# Substitutions in a minibinder against a Zoogloea YfiR family protein

How does a small helical protein cover a greasy patch ringed with charges? The site on this YfiR family protein from Zoogloea mixes valine, leucine and phenylalanine side chains with acidic and basic neighbours. Burying nonpolar surface is generally favorable, while stripping water from a charge is costly unless a partner compensates. No binding has been measured here, so every structure and outcome is a computer prediction.

The target, which may be one domain of the full protein: MAARVMTARFRHHAVYLALWALLALASPAAPAAPEIAEENAVKAAFIYNFAKFSEWPDDPWSRAPRLRICVTGNGSDLTEAVAALESKPPVRGKAVDVRLLARADEGGQCHILVITGRASALPVLQSLGSAPVLTVGESDGFASAGGVIGLYMEGDKVRFEANPDAAQRAGLKLSSQILRLARLVRDGKGGR

The starting 63-residue minibinder: MRRRRDRSRAERLRFVRRLLRQLRRAKRRGDTERANELIFEILEDAPELRVSDAYRVFQQMDQ

Computed backbone of the complex, before any changes:
Amino acid sequence: MAARVMTARFRHHAVYLALWALLALASPAAPAAPEIAEENAVKAAFIYNFAKFSEWPDDPWSRAPRLRICVTGNGSDLTEAVAALESKPPVRGKAVDVRLLARADEGGQCHILVITGRASALPVLQSLGSAPVLTVGESDGFASAGGVIGLYMEGDKVRFEANPDAAQRAGLKLSSQILRLARLVRDGKGGR
Amino acid sequence: MRRRRDRSRAERLRFVRRLLRQLRRAKRRGDTERANELIFEILEDAPELRVSDAYRVFQQMDQ
């Protein structure tokens, strides 16, 4: 008698509990993969350390008191991670100065230009021509398209490609040690 | 042979942590040349670390 009424209300709660359990099981499984924030912080840390082992020709950096790292593109998480580099110690006696560019074609005066997001970087790379800018991007095929350093994930690891032809055209000198860390790619592949 | 993959990963992290200790000592001594050598050795291994481990290594490396 009272058990039937309580059974009906209990069935309602059991349905909610079962749905909640199914939602927990169907929740985006917390992947074993690292957080996006750590991922982008590691990418930014690589960028900061690449600056320690790269050399520019005279013009954009020879008299600059600061290492100018510029950011463009739509990748908000990497942009935030790179902006945090401004608080890090000087590189070769130059304080780090991070600029978020409103216009991608303003990158020619930067030591490093970080092109965030997965959209093609080709328009930005073309706008730079042979300017001595260390370009870093995270789009697929960034280095093959003529960028200098392409950042990517391989499983739960941050990896990077380097294009020595692009570095040479920019007049940049990457240490042999940086080149050993990277997967080397070239541009100018005929027959795609 | 089983040893190459597992040994390389676990041994790599242990080695990097030892390099971090040496780096902190070199910085305290003001030994800039040794510190730069150690930073570079850590960077050689960092791409082979899981992101969570690399994140911690970089946090300690800049202190």

The binder meets the target mainly through its third and fourth helices. In each round, a script makes one substitution in the best design so far, the incumbent, and the variant is compared with it.

## Round 1: Q59E

Binder Gln59, in the fourth helix, makes no lasting contact with the target. What happens when its amide becomes a carboxylate?

The substitution is predicted to be strongly deleterious. The variant cannot be placed reliably on the target, so its contacts offer no explanation. The starting design remains the incumbent.

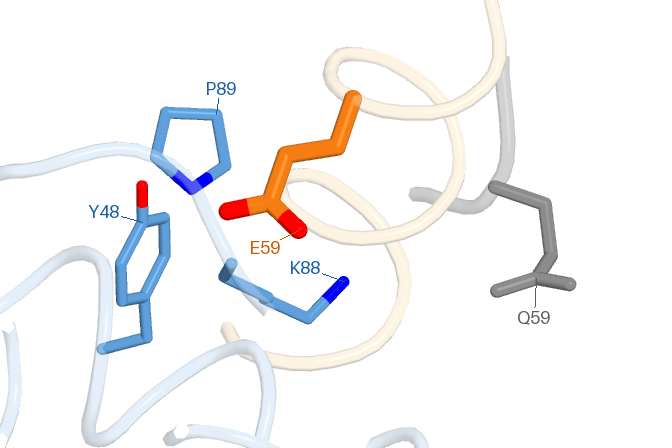
Q59E laid onto the earlier design's pose near target Tyr48, Lys88 and Pro89, with the old side chain gray, the new one orange and target residues blue. In every panel, a dashed line is a polar contact in that particular model; the text follows the consensus of the predictions, so the two can differ.

## Round 2: N36D

Binder Asn36, in the third helix, also lacks a steady partner on the target. How does an amide-to-acid change fare here?

It is expected to enhance affinity, and N36D joins the incumbent. Asp36 only grazes target Phe53, and binder Glu48 loses its salt bridge to target Lys157, so the contacts do not explain the gain. One possibility is that the acid steadies the arginine-rich binder itself.

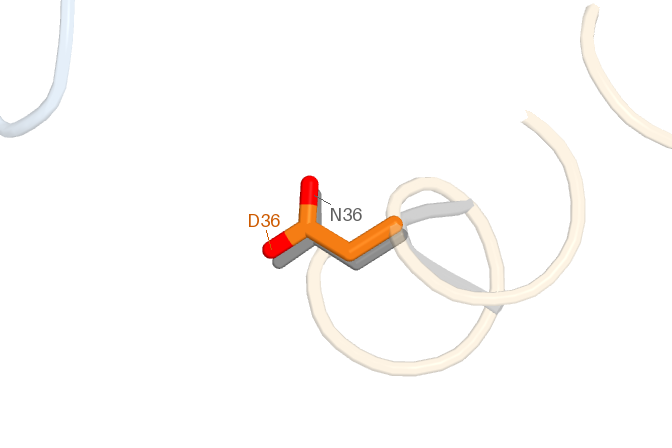
N36D, with no target residue close enough to be drawn.

## Round 3: F58H

Binder Phe58, in the fourth helix, rests against target Val42, Ala45 and Phe46. Can histidine's smaller, polar ring do the same job?

The modelled interface deteriorates sharply. His58 retains only the contact with Ala45, which suggests that it covers this nonpolar surface poorly. Phe58 stays.

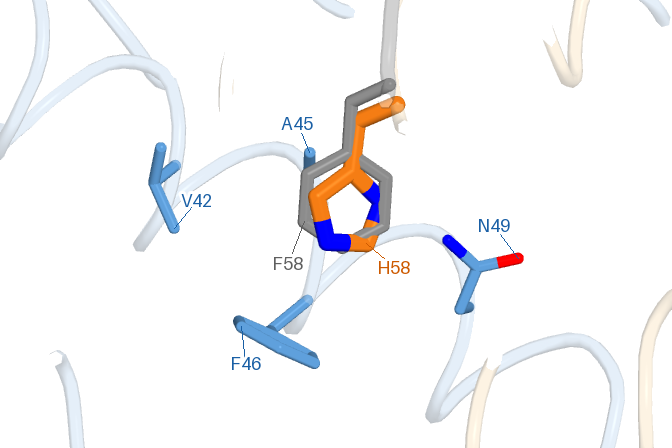
F58H beside target Val42, Ala45, Phe46 and Asn49.

## Round 4: F58Y

Tyrosine keeps the six-membered ring that binder Phe58 lays against target Val42, Ala45 and Phe46, and adds a hydroxyl. What does that addition do?

It brings a large predicted loss, and Phe58 stays again. Tyr58 touches Val42 and Ala45 but not Phe46, and the binder shifts on the target. Both replacements add polarity and lose Phe46, so this spot probably calls for a wholly nonpolar ring that fits closely.

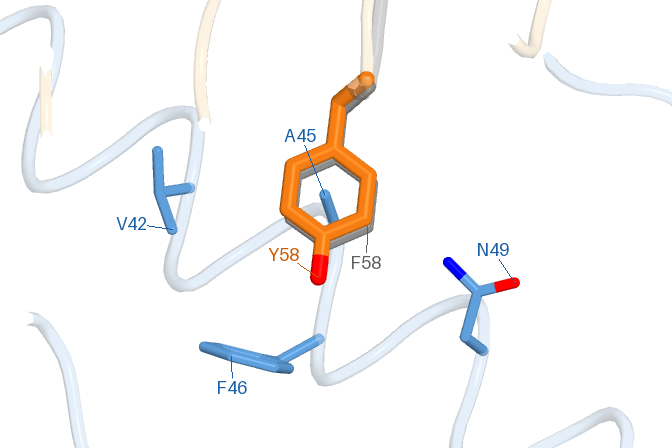
F58Y beside target Val42, Ala45, Phe46 and Asn49.

## Round 5: F40K

Binder Phe40, in the third helix, lies against target Phe53 and Gln177. Could lysine, with its long chain and charged tip, serve instead?

Lysine is expected to reduce affinity greatly and is discarded. No dependable bound arrangement emerges, so any reason is tentative, but a positive charge may be unwelcome near target Arg180 and the nonpolar side chains around it.

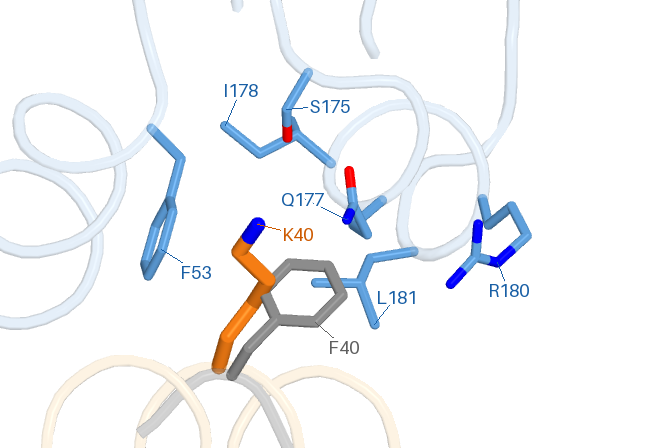
F40K laid onto the earlier design's pose near target Phe53, Gln177, Ile178, Arg180 and Leu181.

## Round 6: E48D

Binder Glu48, at the end of the third helix, forms a salt bridge with target Arg159 and a backbone hydrogen bond to Lys157. Does the length of this acid matter?

Shortening it is predicted to be neutral, so the incumbent keeps Glu48. Asp48 gives up the hydrogen bond but still pairs with Arg159. Either acid can apparently supply the complementary charge.

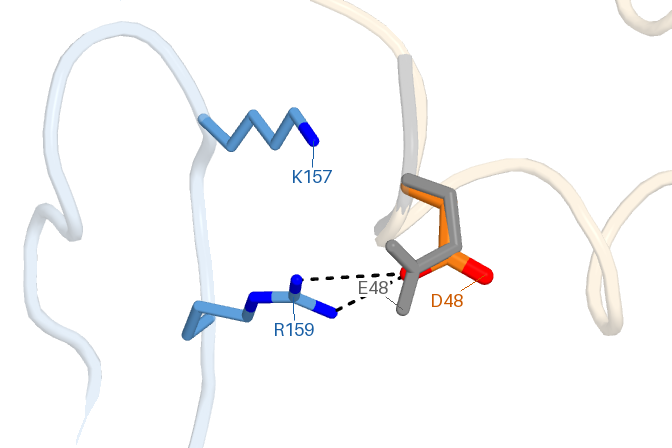
E48D with target Lys157 and Arg159.

## Round 7: S52K

Binder Ser52, early in the fourth helix, just brushes target Glu38. What comes of putting a lysine near that acid?

Predicted affinity is essentially unchanged, and Ser52 stays. Lys52 also only brushes Glu38 and forms no salt bridge. Elsewhere, binder Pro47 reaches target Phe160, and binder Glu48 trades its hydrogen bond to target Lys157 for a salt bridge. Opposite charges can evidently be neighbours without pairing.

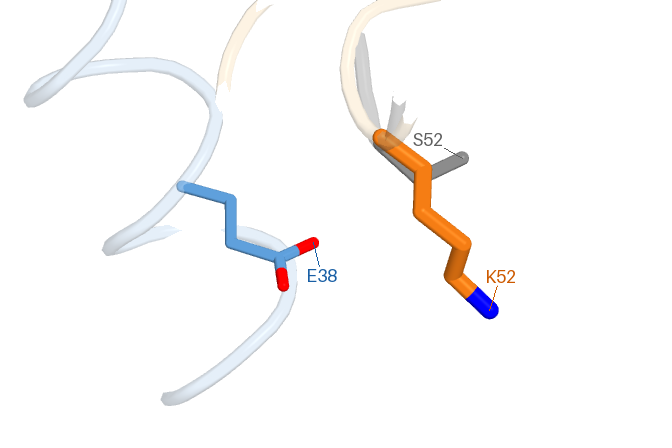
S52K near target Glu38.

## Round 8: P47K

Binder Pro47, near the end of the third helix, touches target Phe46. What follows when its rigid ring gives way to lysine?

The modelled interface improves, and P47K is carried forward alongside N36D. Lys47 makes a backbone hydrogen bond to target Arg159 and lies against Phe160 and Leu181, although its charge sits close to that of Arg159. Binder Phe40 now also reaches target Arg180 and Leu181. In exchange, binder Glu44 and Arg50 lose their salt bridges to target Arg180 and Asp156, and binder Ala46 eases away from target Phe46.

Proline has no backbone NH to donate, so replacing it may permit the new hydrogen bond, while lysine's slim hydrocarbon stem supplies nonpolar contact.

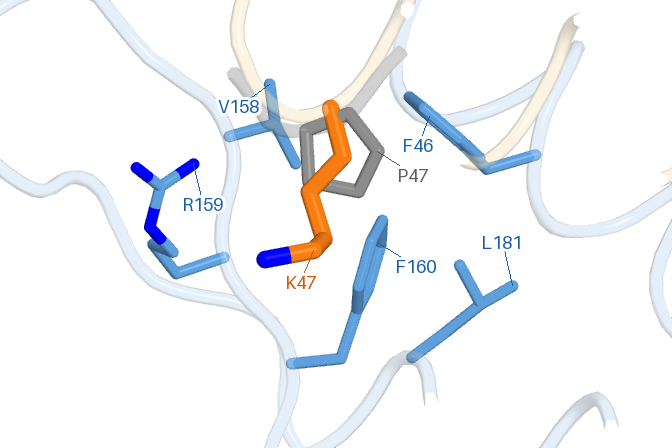
P47K among target Phe46, Val158, Arg159, Phe160 and Leu181.

## Round 9: F40S

Binder Phe40 now touches target Phe53, Gln177, Arg180 and Leu181. How does a small, polar serine compare?

Serine is predicted to be neutral, and the incumbent keeps Phe40. Ser40 still meets Phe53 and Gln177, and binder Glu44 recovers its salt bridge to target Arg180, perhaps offsetting the lost packing. The ring therefore seems dispensable. Lysine's predicted loss in round 5 more likely reflects its charge or length, though that variant still had Pro47.

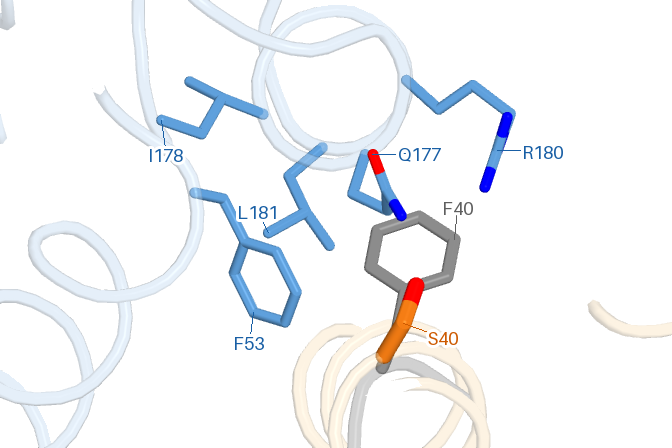
F40S near target Phe53, Gln177, Arg180 and Leu181.

## Round 10: V51I

Binder Val51 opens the fourth helix, touching target Glu38 and Glu39 and forming a backbone-to-backbone hydrogen bond with Asp156. What does one more carbon do?

It makes no appreciable difference to predicted affinity, so Val51 stays. Ile51 preserves those interactions and extends to target Val42 and Met153. There seems to be room here, but filling it earns nothing.

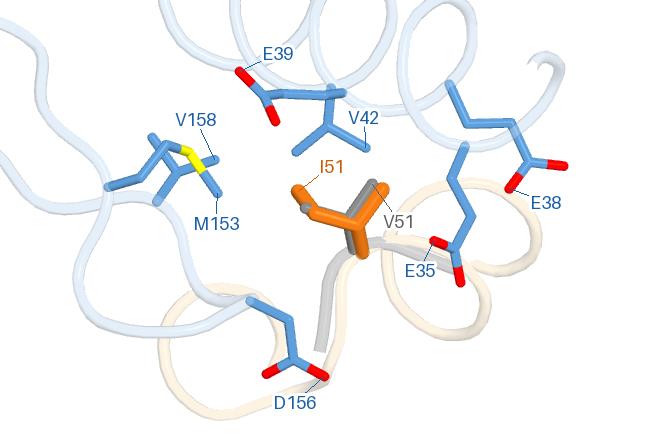
V51I among target Glu38, Glu39, Val42, Met153 and Asp156.

## Round 11: K47W

Binder Lys47 contacts target Phe160 and Leu181 and makes a backbone hydrogen bond to the like-charged Arg159. How does a broad, uncharged tryptophan fare in its place?

The result is a predicted loss, and Lys47 is retained. Trp47 keeps the hydrogen bond and lies against Arg159, Phe160 and Leu181, but binder Phe40 loses target Arg180 and Leu181. Since serine at position 40 tolerates that same loss, it is an incomplete explanation. The rigid indole may simply fit less comfortably than a flexible chain.

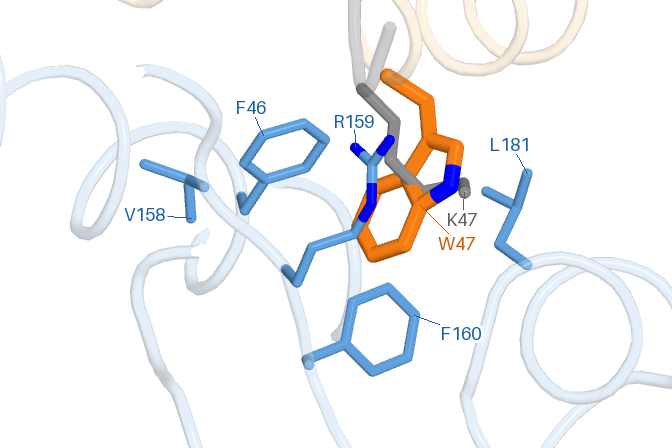
K47W among target Phe46, Val158, Arg159, Phe160 and Leu181.

## Round 12: Y55F

Binder Tyr55, in the fourth helix, leans on target Glu38 and Ala41. Does its hydroxyl contribute?

Removing it is predicted to be neutral, and Tyr55 stays. Phe55 touches the same residues, suggesting that the ring provides the contact. A hydroxyl that matters greatly at position 58 appears optional one helical turn away.

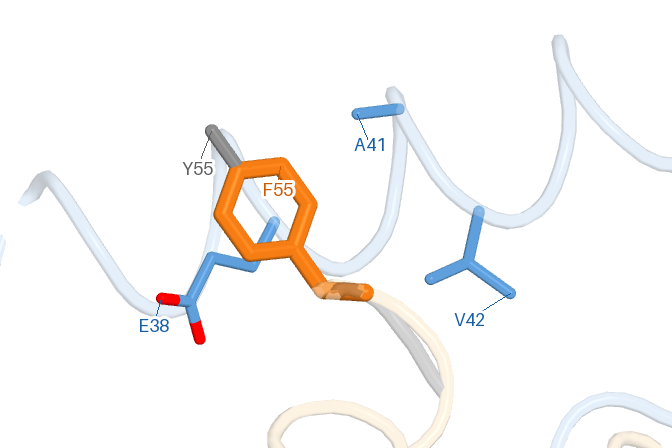
Y55F beside target Glu38, Ala41 and Val42.

## Round 13: A46Y

Binder Ala46, in the third helix, is only in glancing contact with target Phe46. What happens when it grows into tyrosine?

A steep drop in affinity is expected, so Ala46 stays. Tyr46 reaches target Val42 and Phe46, and binder Glu44 and Glu48 gain salt bridges. However, binder Leu43, Lys47 and Phe58 lose target Phe53, Phe160 and Phe46, respectively. The ring probably acts as a wedge, making its own contacts at its neighbours' expense.

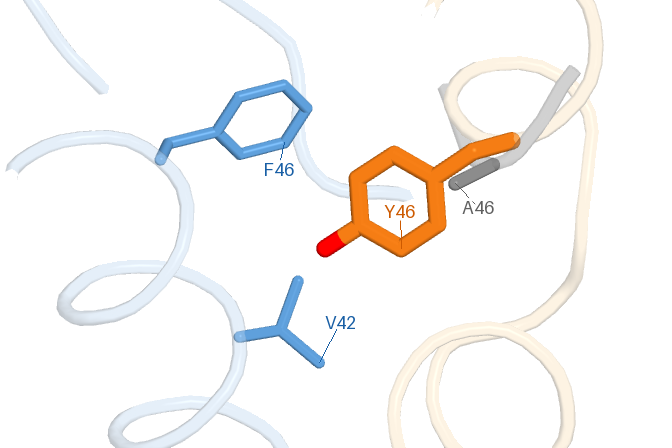
A46Y against target Val42 and Phe46.

## Round 14: I39V

Binder Ile39, in the third helix, sits against target Phe53. Does trimming it by one carbon matter?

The modelled interface holds steady, and the incumbent keeps Ile39. Val39 still reaches Phe53, so either branched side chain seems sufficient.

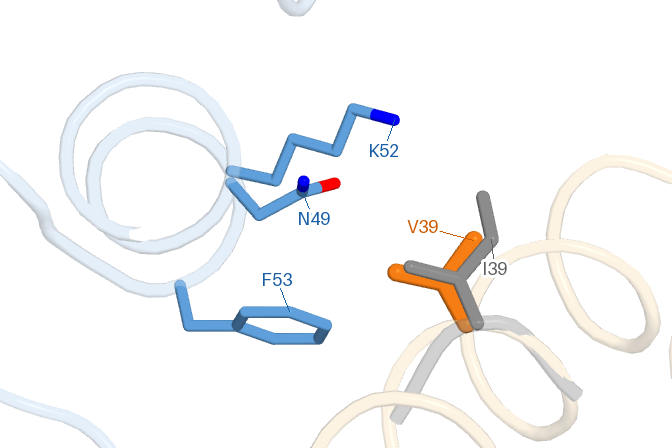
I39V near target Asn49, Lys52 and Phe53.

## Round 15: A54F

Binder Ala54, in the fourth helix, presents its methyl group to target Val42. What would a phenyl ring make of this nonpolar setting?

Phenylalanine is predicted to be highly deleterious and is set aside. Phe54 touches target Val42 and Phe46, while binder Val51 and Phe58 pick up target Lys157 and Lys88. But binder Leu43, Lys47 and Phe58 lose target Phe53, Phe160 and Val42, respectively. As with A46Y, added bulk seems to prop the surfaces apart.

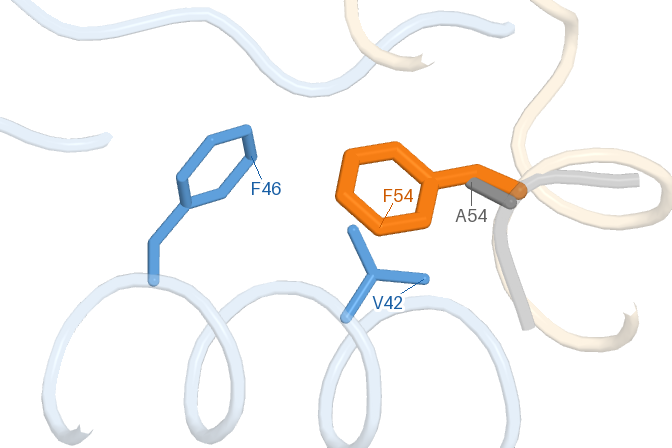
A54F against target Val42 and Phe46.

## Round 16: A54M

Methionine is also larger than binder Ala54, but it can bend. How does it fare against target Val42, where the alanine rests?

It is expected to reduce affinity, though less severely than phenylalanine, and Ala54 stays. Met54 reaches target Val42 and Phe46, and binder Glu44 regains its salt bridge to target Arg180. Once more, binder Leu43 and Lys47 lose target Phe53 and Phe160. Flexibility probably softens the crowding without curing it.

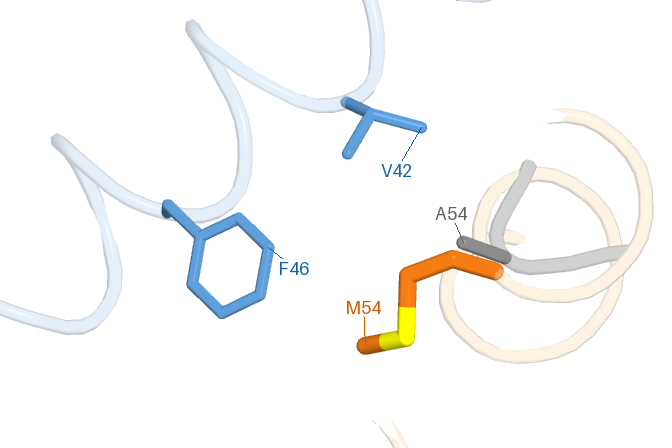
A54M against target Val42 and Phe46.

## The resulting design

The best design overall carries N36D and P47K. Its interface is modelled with confidence and represents a large predicted gain over the start.

Its sequence: MRRRRDRSRAERLRFVRRLLRQLRRAKRRGDTERADELIFEILEDAKELRVSDAYRVFQQMDQ

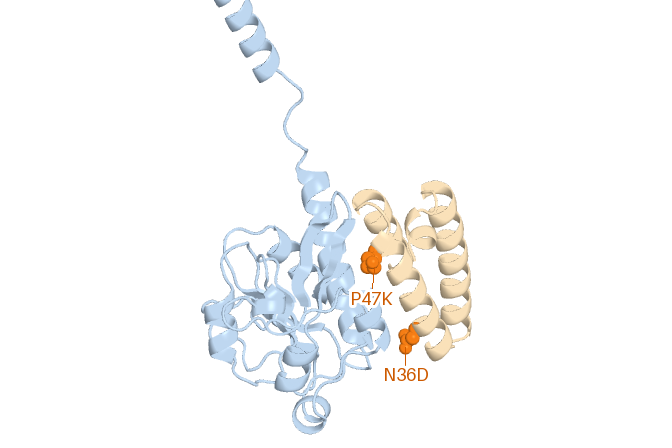
The whole final complex, with the target pale blue, the binder pale orange and the side chains that differ from the start as orange spheres.

## What this target wants from a binder

The predictions favor a close nonpolar fit over target Val42, Ala45 and Phe46, with phenylalanine at binder position 58 and small alanines at 46 and 54. Binder Leu43, never substituted, spans target Phe46, Asn49 and Phe53. At binder position 47, lysine is preferred to proline or tryptophan, probably because it combines an available backbone NH with a slim chain that reaches target Phe160 and Leu181. Aspartate is preferred to asparagine at binder position 36, for unclear reasons.

The modelled rim is more forgiving. The binder can use either acid at 48 opposite target Arg159, valine or isoleucine at 39 and 51, tyrosine or phenylalanine at 55, and phenylalanine or serine at 40.

The predictions argue against polar rings at binder position 58, lysine at 40, glutamate at 59 and bulk at 46 or 54, where new contacts come at the cost of packing against the target's phenylalanines.